# Shaping a minibinder against a bacterial thioesterase

An arginine stands on a strand of this Pseudomonadota thioesterase, a long, charged side chain beside a phenylalanine ring. A 67-residue minibinder pairs with that strand and lays its own helix against a neighboring target helix.

Target sequence: MNNALHYQLFDTAVNGYLVETGVLDLHHGKTVFLVVETGCQYFSELAFPDVITVGFRVTKLGRSSVHYEVALFRNDADIAAAKGHFVHVNVNRETRRPVPIDQSARDVLSALVVEGAEN

Starting binder: MPRRLRRKPPPKLTPAERRAGRRVARYARREMRPVPGWRVVEAFFGILEDDDGNASRAFFLRVEPVQ

Folding the sequences together gives this model.
């Protein structure tokens, strides 16, 4: 398995979602999300010419950080072939210093936070 | 054994949620070139569940081999 594959797929899925929901403005926004950590466990191989489905949800929504759980599914399988994580930090686009995630972005991300877990 | 994630059939989606999925897929196909040899074919809301029974809304992106 190419480790770069999960990174590219997750990056596309998350950024596509964030742009289309209005959280991220790639052209005019003052903030962006930087990836500061990622990892992936592979349970079975994913390779061309598989059909691949990326799924993600939010496992932690911090002041400036978002933790995602990511899964990759091969073809029509319902059990993940790979499981991983991705950590974003919201930063000022120019200074690259962490900034709080604004409330509208928090509302969008909260829709994907893992719920029902007992604390 | 490592805990694994399962995807489940999506819940009944609103028309707005279906439109949002279509918009993400269209955007990703046109503006993002995520992986050489694969193309984005759909995006949609669904459910992820872990072995502990923690099920939650999740977002999905499906890519298929080019040709």
């Amino acid at each position: 398995m190419n480790n770069a594959l999960h990174y590219q797929l997750f990056d596309t899925a998350v950024n596509g979602y964030l742009v289309e929901t209005g959280v991220l403005d790639l052209h005019h926004g003052k903030t962006v999300f930087l990836v500061v950590e990622t990892g992936c466990q592979y349970f079975s191989e994913l390779a061309f010419p598989d059909v691949i489905t990326v799924g993600f949800r939010v496992t932690k929504l911090g002041r400036s950080s978002v933790h995602y759980e990511v899964a990759l599914f091969r073809n029509d399988a319902d059990i993940a072939a790979a499981k991983g994580h991705f950590v974003h930090v919201n930063v000022n686009r120019e200074t690259r210093r962490p900034v709080p995630i604004d409330q509208s972005a928090r509302d969008v991300l909260s829709a994907l936070v893992v719920e029902g877990a007992e604390n | 054994m490592p805990r694994r994630l399962r995807r489940k059939p999506p819940p009944k989606l609103t028309p707005a949620e279906r439109r949002a999925g279509r918009r993400v897929a269209r955007y990703a196909r046109r503006e993002m070139r995520p992986v050489p040899g694969w193309r984005v074919v759909e995006a949609f809301f669904g459910i992820l569940e872990d072995d502990d029974g923690n099920a939650s809304r999740a977002f999905f992106l499906r890519v298929e081999p080019v040709q």

Every structure here is computed, and every effect comes from a model's judgment of the interface, not from measurement. Replacements are always in the binder, each variant built on the running best.

## 1. Positions 32 and 56

Phenylalanine goes in place of both Met32, which touches target Thr12, and Ser56, which hydrogen-bonds to target Arg57. For this variant, the predicted strength of binding persists, so the start remains the running best. Phe32 adds target Asn15 and Leu26, but hydrogen bonds and Asp50's salt bridge to target Arg57 disappear, perhaps cancelling the gain.

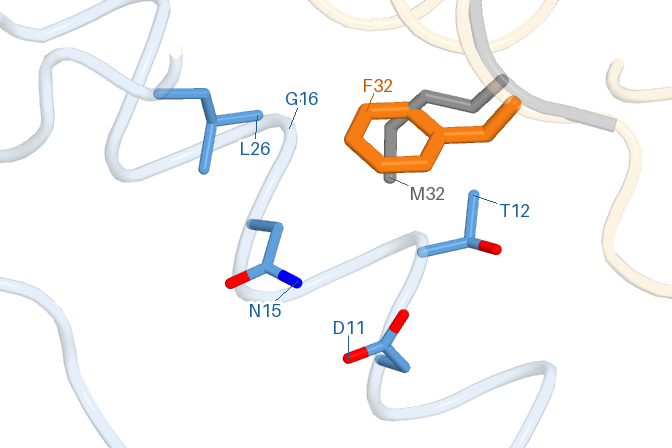
Phenylalanine in place of Met32 near target Thr12, Asn15 and Leu26, with the old side chain gray, the new orange and the target blue. Each close-up shows one of several predicted models, with close polar atoms joined by dashes; the text follows the consensus of the predictions, so the two can differ.

## 2. Positions 5 and 44

Aspartate goes in place of Leu5, which rests on target Glu69, Ala71 and Lys83, and asparagine in place of Phe44, which grazes target Thr53. Basically, the pair pushes predicted binding downward. Neither newcomer holds a steady contact, and position 5 loses its backbone pairing with target Ala80. Target Glu69 may repel the aspartate.

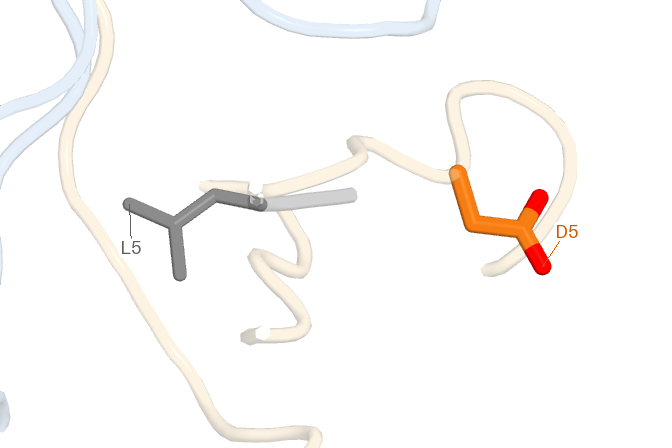
Aspartate in place of Leu5, the old binder overlaid on the new pose, with no target residue close enough to draw.

## 3. Positions 36 and 59

Histidine goes in place of Pro36, barely reaching target Gln8, and tryptophan in place of Phe59, which lies against target Tyr17 and Phe56. This binder is expected to bind about as avidly as the running best. His36 finds no lasting partner, while Trp59 keeps both aromatic neighbors, suggesting room for a larger ring.

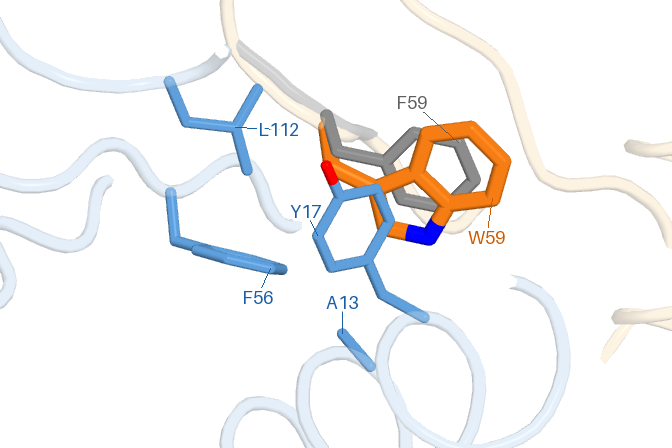
Tryptophan in place of Phe59, beside target Tyr17 and Phe56.

## 4. Positions 27 and 62

Tryptophan goes in place of Tyr27, which covers target Gly16, Val19 and Glu20, and glutamate in place of Arg62, which salt-bridges target Asp76. With these replacements, the modelled complex forms more readily, and both carry forward. Trp27 additionally reaches target Thr12, Asn15 and Leu26, while Glu62 trades the bridge for contact with target Thr53. Glycine's lack of a side chain plausibly lets a broad ring lie flat, though either replacement could be responsible.

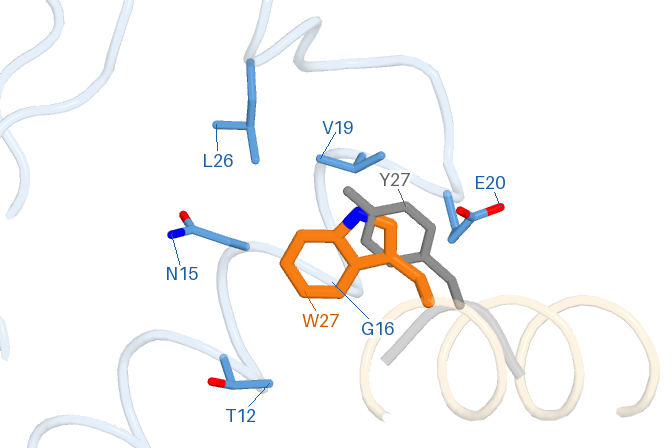
Tryptophan in place of Tyr27, over target Asn15, Gly16 and Val19.

## 5. Positions 5 and 27

Glutamine goes in place of Leu5, beside target Ala71, and arginine in place of Trp27, over target Gly16. For this variant, the predicted strength of binding shrinks sharply. Gln5 hydrogen-bonds to target Glu69 and Arg27 salt-bridges target Glu20, but most of the ring's footprint vanishes. The polar links apparently cannot repay the lost nonpolar packing.

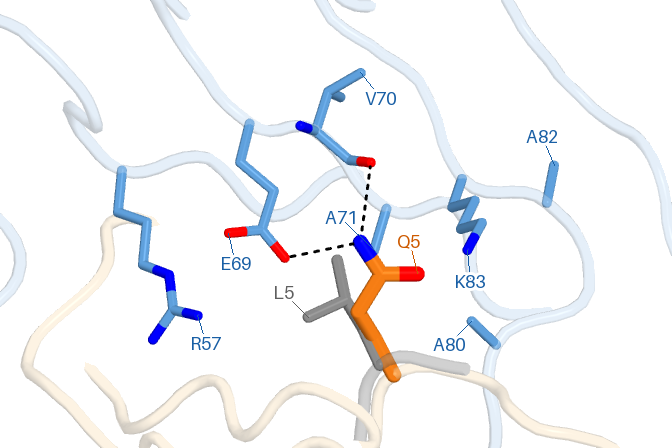
Glutamine in place of Leu5, near target Glu69, Ala71 and Lys83.

## 6. Positions 24 and 59

Isoleucine goes in place of Val24, against target Gly16 and Glu20, and histidine in place of Phe59, against target Tyr17 and Phe56. Basically, this pushes predicted binding downward. Both keep their partners, so the contacts explain little, though Trp27 loses some coverage. Histidine may be too polar for this aromatic patch.

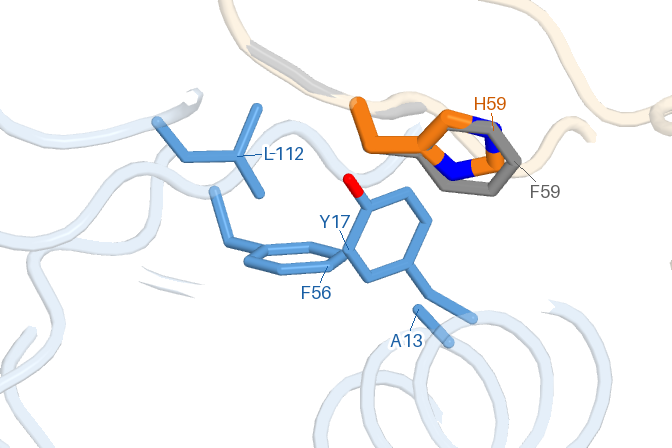
Histidine in place of Phe59, beside target Tyr17 and Phe56.

## 7. Positions 20 and 31

Leucine goes in place of Ala20, which has no steady contact, and alanine in place of Glu31, which touches target Thr12. This binder is expected to bind more avidly and becomes the running best. Leu20 reaches target Tyr17, Glu20 and Thr21, while Ala31 only skims the surface. Leucine likely fills unused space between the helices, although its effect is not isolated.

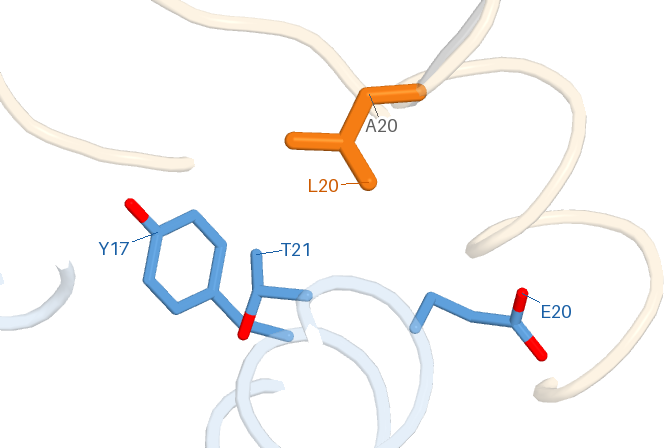
Leucine in place of Ala20, near target Tyr17, Glu20 and Thr21.

## 8. Positions 50 and 58

Asparagine goes in place of Asp50, the salt-bridge partner of target Arg57, and histidine in place of Ala58, which brushes that arginine. Upon these replacements, the modelled complex forms less readily. His58 hydrogen-bonds to target Glu69, but neutral Asn50 gives up the bridge, and the binder's N-terminal stretch sheds contacts. Lost charge pairing or crowding could be the cause.

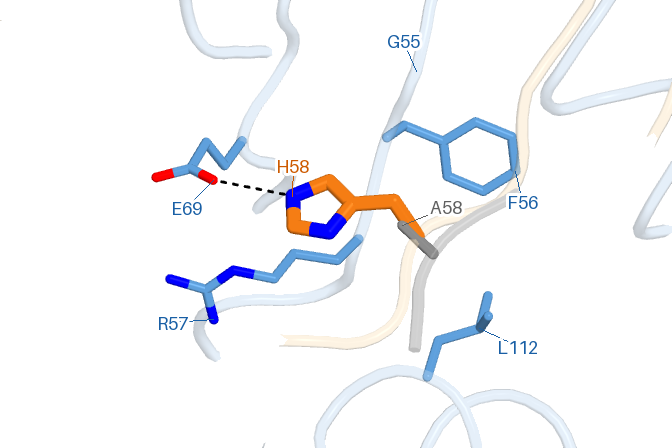
Histidine in place of Ala58, near target Phe56, Arg57 and Glu69.

## 9. Positions 38 and 57

Aspartate goes in place of Trp38, which leans on target Leu5 and Ile52, and tyrosine in place of the binder's Arg57, which grazes target Leu112. For this variant, the predicted strength of binding shrinks. Tyr57 stays peripheral and Asp38 loses hold, probably because a short acid cannot cover that greasy patch.

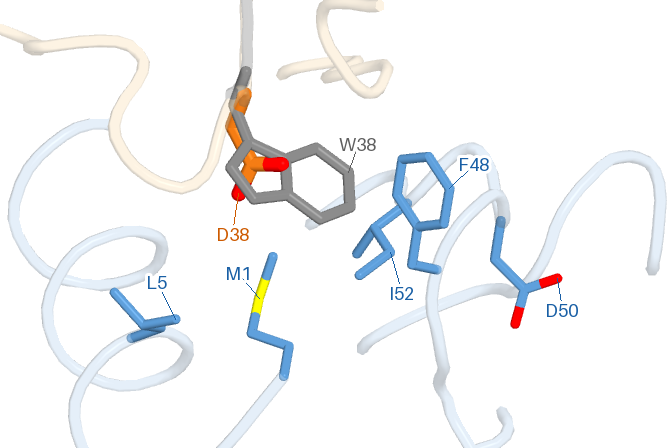
Aspartate in place of Trp38, near target Leu5, Phe48 and Ile52.

## 10. Positions 27 and 56

Glutamine goes in place of Trp27, spread across the target helix, and tyrosine in place of Ser56, hydrogen-bonded to target Arg57. Basically, the pair pushes predicted binding downward. Tyr56 meets target Arg57 and Glu115, while Gln27 retains only target Glu20. Since variant 1 tolerates a ring at 56, losing tryptophan is the likelier cause.

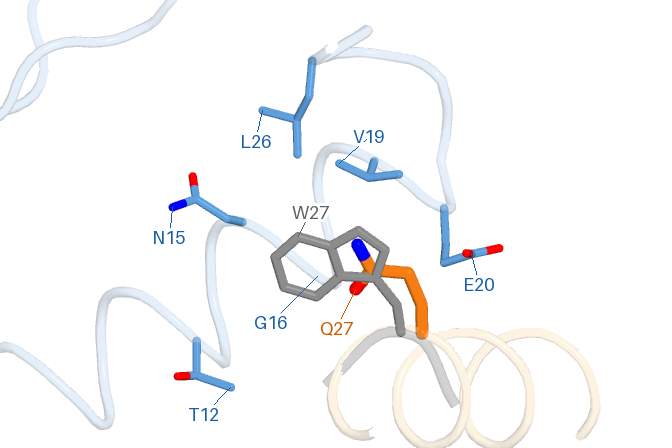
Glutamine in place of Trp27, near target Gly16, Val19 and Glu20.

## 11. Positions 59 and 62

Tyrosine goes in place of Phe59, against target Tyr17 and Phe56, and leucine in place of Glu62, against target Val51 and Thr53. This binder is expected to bind about as avidly as the running best. Tyr59 adds target Leu112, and Leu62 drops target Thr53. Position 62 seems not to need its charge.

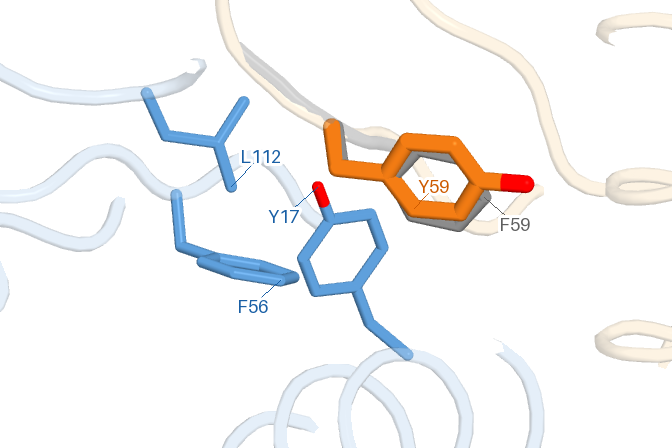
Tyrosine in place of Phe59, among target Tyr17, Phe56 and Leu112.

## 12. Positions 55 and 61

Isoleucine goes in place of Ala55, barely reaching target Arg57, and glutamine in place of Leu61, which nestles against target Thr12, Ala13 and Val54. Upon these replacements, the modelled complex forms far less readily. Ile55 has no stable partner, and Gln61 loses both the packing and the backbone pairing with target Val54. A polar amide likely suits this nonpolar spot poorly.

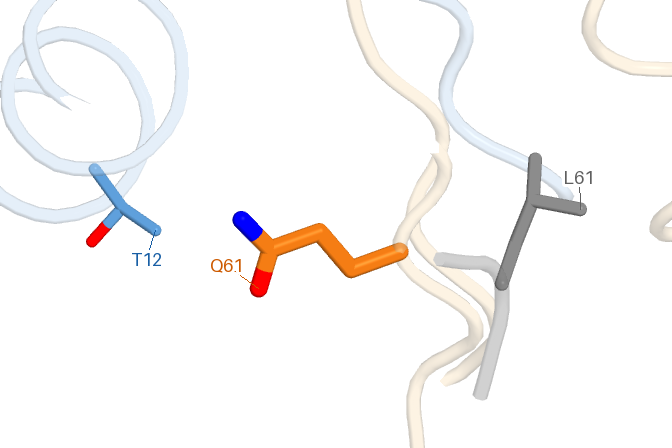
Glutamine in place of Leu61 near target Thr12, with the old binder overlaid on the new pose.

## 13. Positions 27 and 62

Phenylalanine goes in place of Trp27, over target Gly16, and lysine in place of Glu62, against target Val51 and Thr53. For this variant, the predicted strength of binding persists. Phe27 still covers target Asn15, Gly16 and Val19, and Lys62 keeps both partners despite its reversed charge. A smaller aromatic ring appears sufficient at 27.

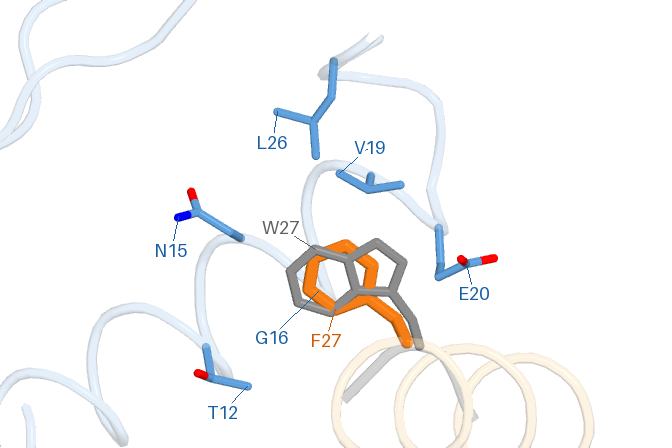
Phenylalanine in place of Trp27, over target Asn15, Gly16 and Val19.

## 14. Positions 4 and 66

Glutamine goes in place of Arg4, which contacts target Phe43, Ile79 and Ala80, and serine in place of Val66, which grazes target Phe48. Basically, the pair leaves predicted binding where it is. Gln4 keeps only target Ile79 and Ser66 has no steady contact, suggesting these outlying side chains contribute little.

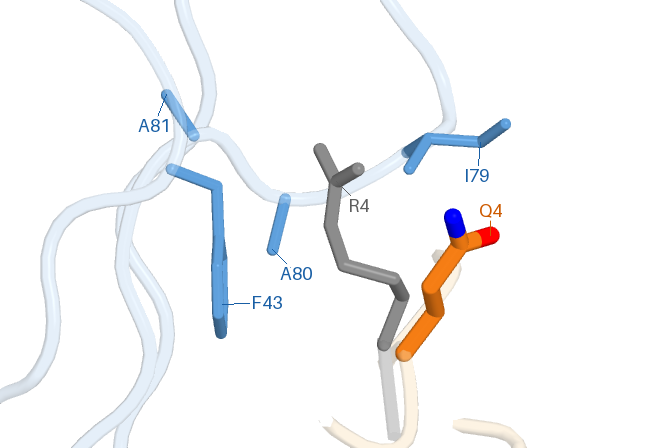
Glutamine in place of Arg4, near target Phe43, Ile79 and Ala80.

## 15. Positions 45 and 50

Tyrosine goes in place of Phe45, against target Tyr17 and Leu112, and isoleucine in place of Asp50, paired with target Arg57. This binder is expected to bind far less avidly than the running best. The model cannot place it reliably, so contacts offer no explanation. A buried hydroxyl or the missing charge might contribute.

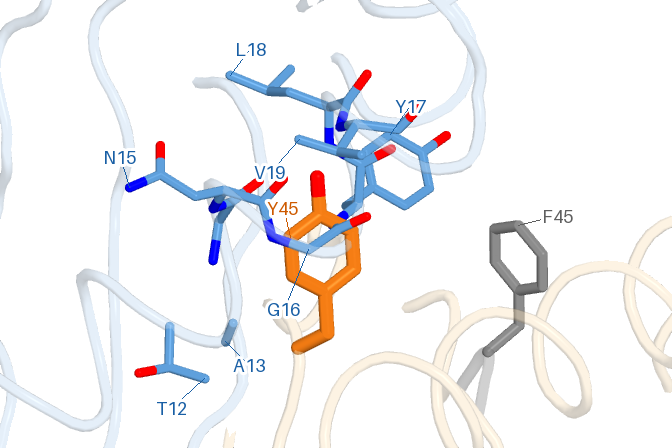
Tyrosine in place of Phe45 near target Ala13 and Tyr17, with the variant overlaid on the earlier pose.

## 16. Positions 5 and 54

Lysine goes in place of Leu5, against target Glu69, Ala71 and Lys83, and valine in place of Asn54, which shares a hydrogen bond involving backbone with target Arg57. Upon these replacements, the modelled complex forms less readily. Lys5 salt-bridges target Glu69 but approaches the like-charged target Arg57, and Val54 loses the hydrogen bond. Those costs may outweigh the bridge.

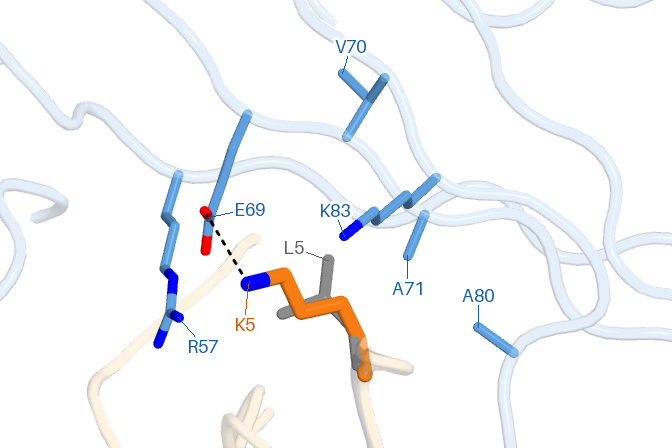
Lysine in place of Leu5, near target Arg57, Glu69 and Ala71.

## What this target wants

The best design is variant 7, carrying Leu20, Trp27, Ala31 and Glu62. Its modelled interface is confident, and its predicted binding is far better than the start's.

Final binder: MPRRLRRKPPPKLTPAERRLGRRVARWARRAMRPVPGWRVVEAFFGILEDDDGNASRAFFLEVEPVQ

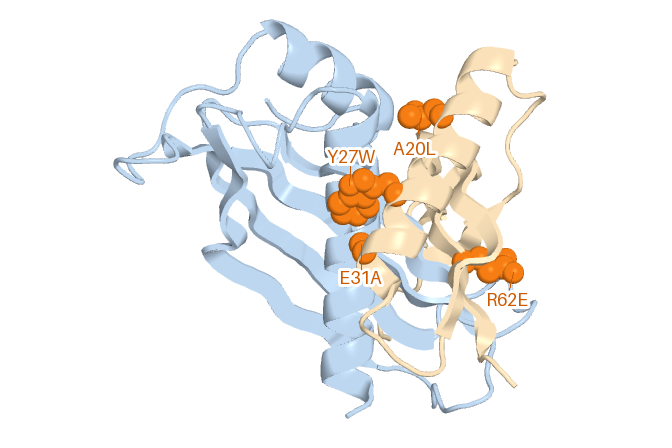
The final complex, with the target pale blue, the binder pale orange and the changed side chains as orange spheres.

Replacements come in pairs, so individual roles remain inferences. The predictions favor nonpolar coverage of the target helix: tryptophan or phenylalanine at binder position 27 over target Gly16, and leucine at 20 beside target Tyr17. They also favor keeping the binder's Leu5, Trp38, Phe45 and Leu61, with phenylalanine, tyrosine or tryptophan at 59, along with backbone pairing from positions 59, 61 and 63.

Near target Arg57, the binder's Asp50 and Asn54 look worth keeping, although variant 1 loses the salt bridge without a net predicted cost. Positions 4, 36, 62 and 66 appear forgiving. Avoid trading the nonpolar anchors for small polar or charged side chains: even with a new hydrogen bond or salt bridge, those variants are predicted to bind more weakly.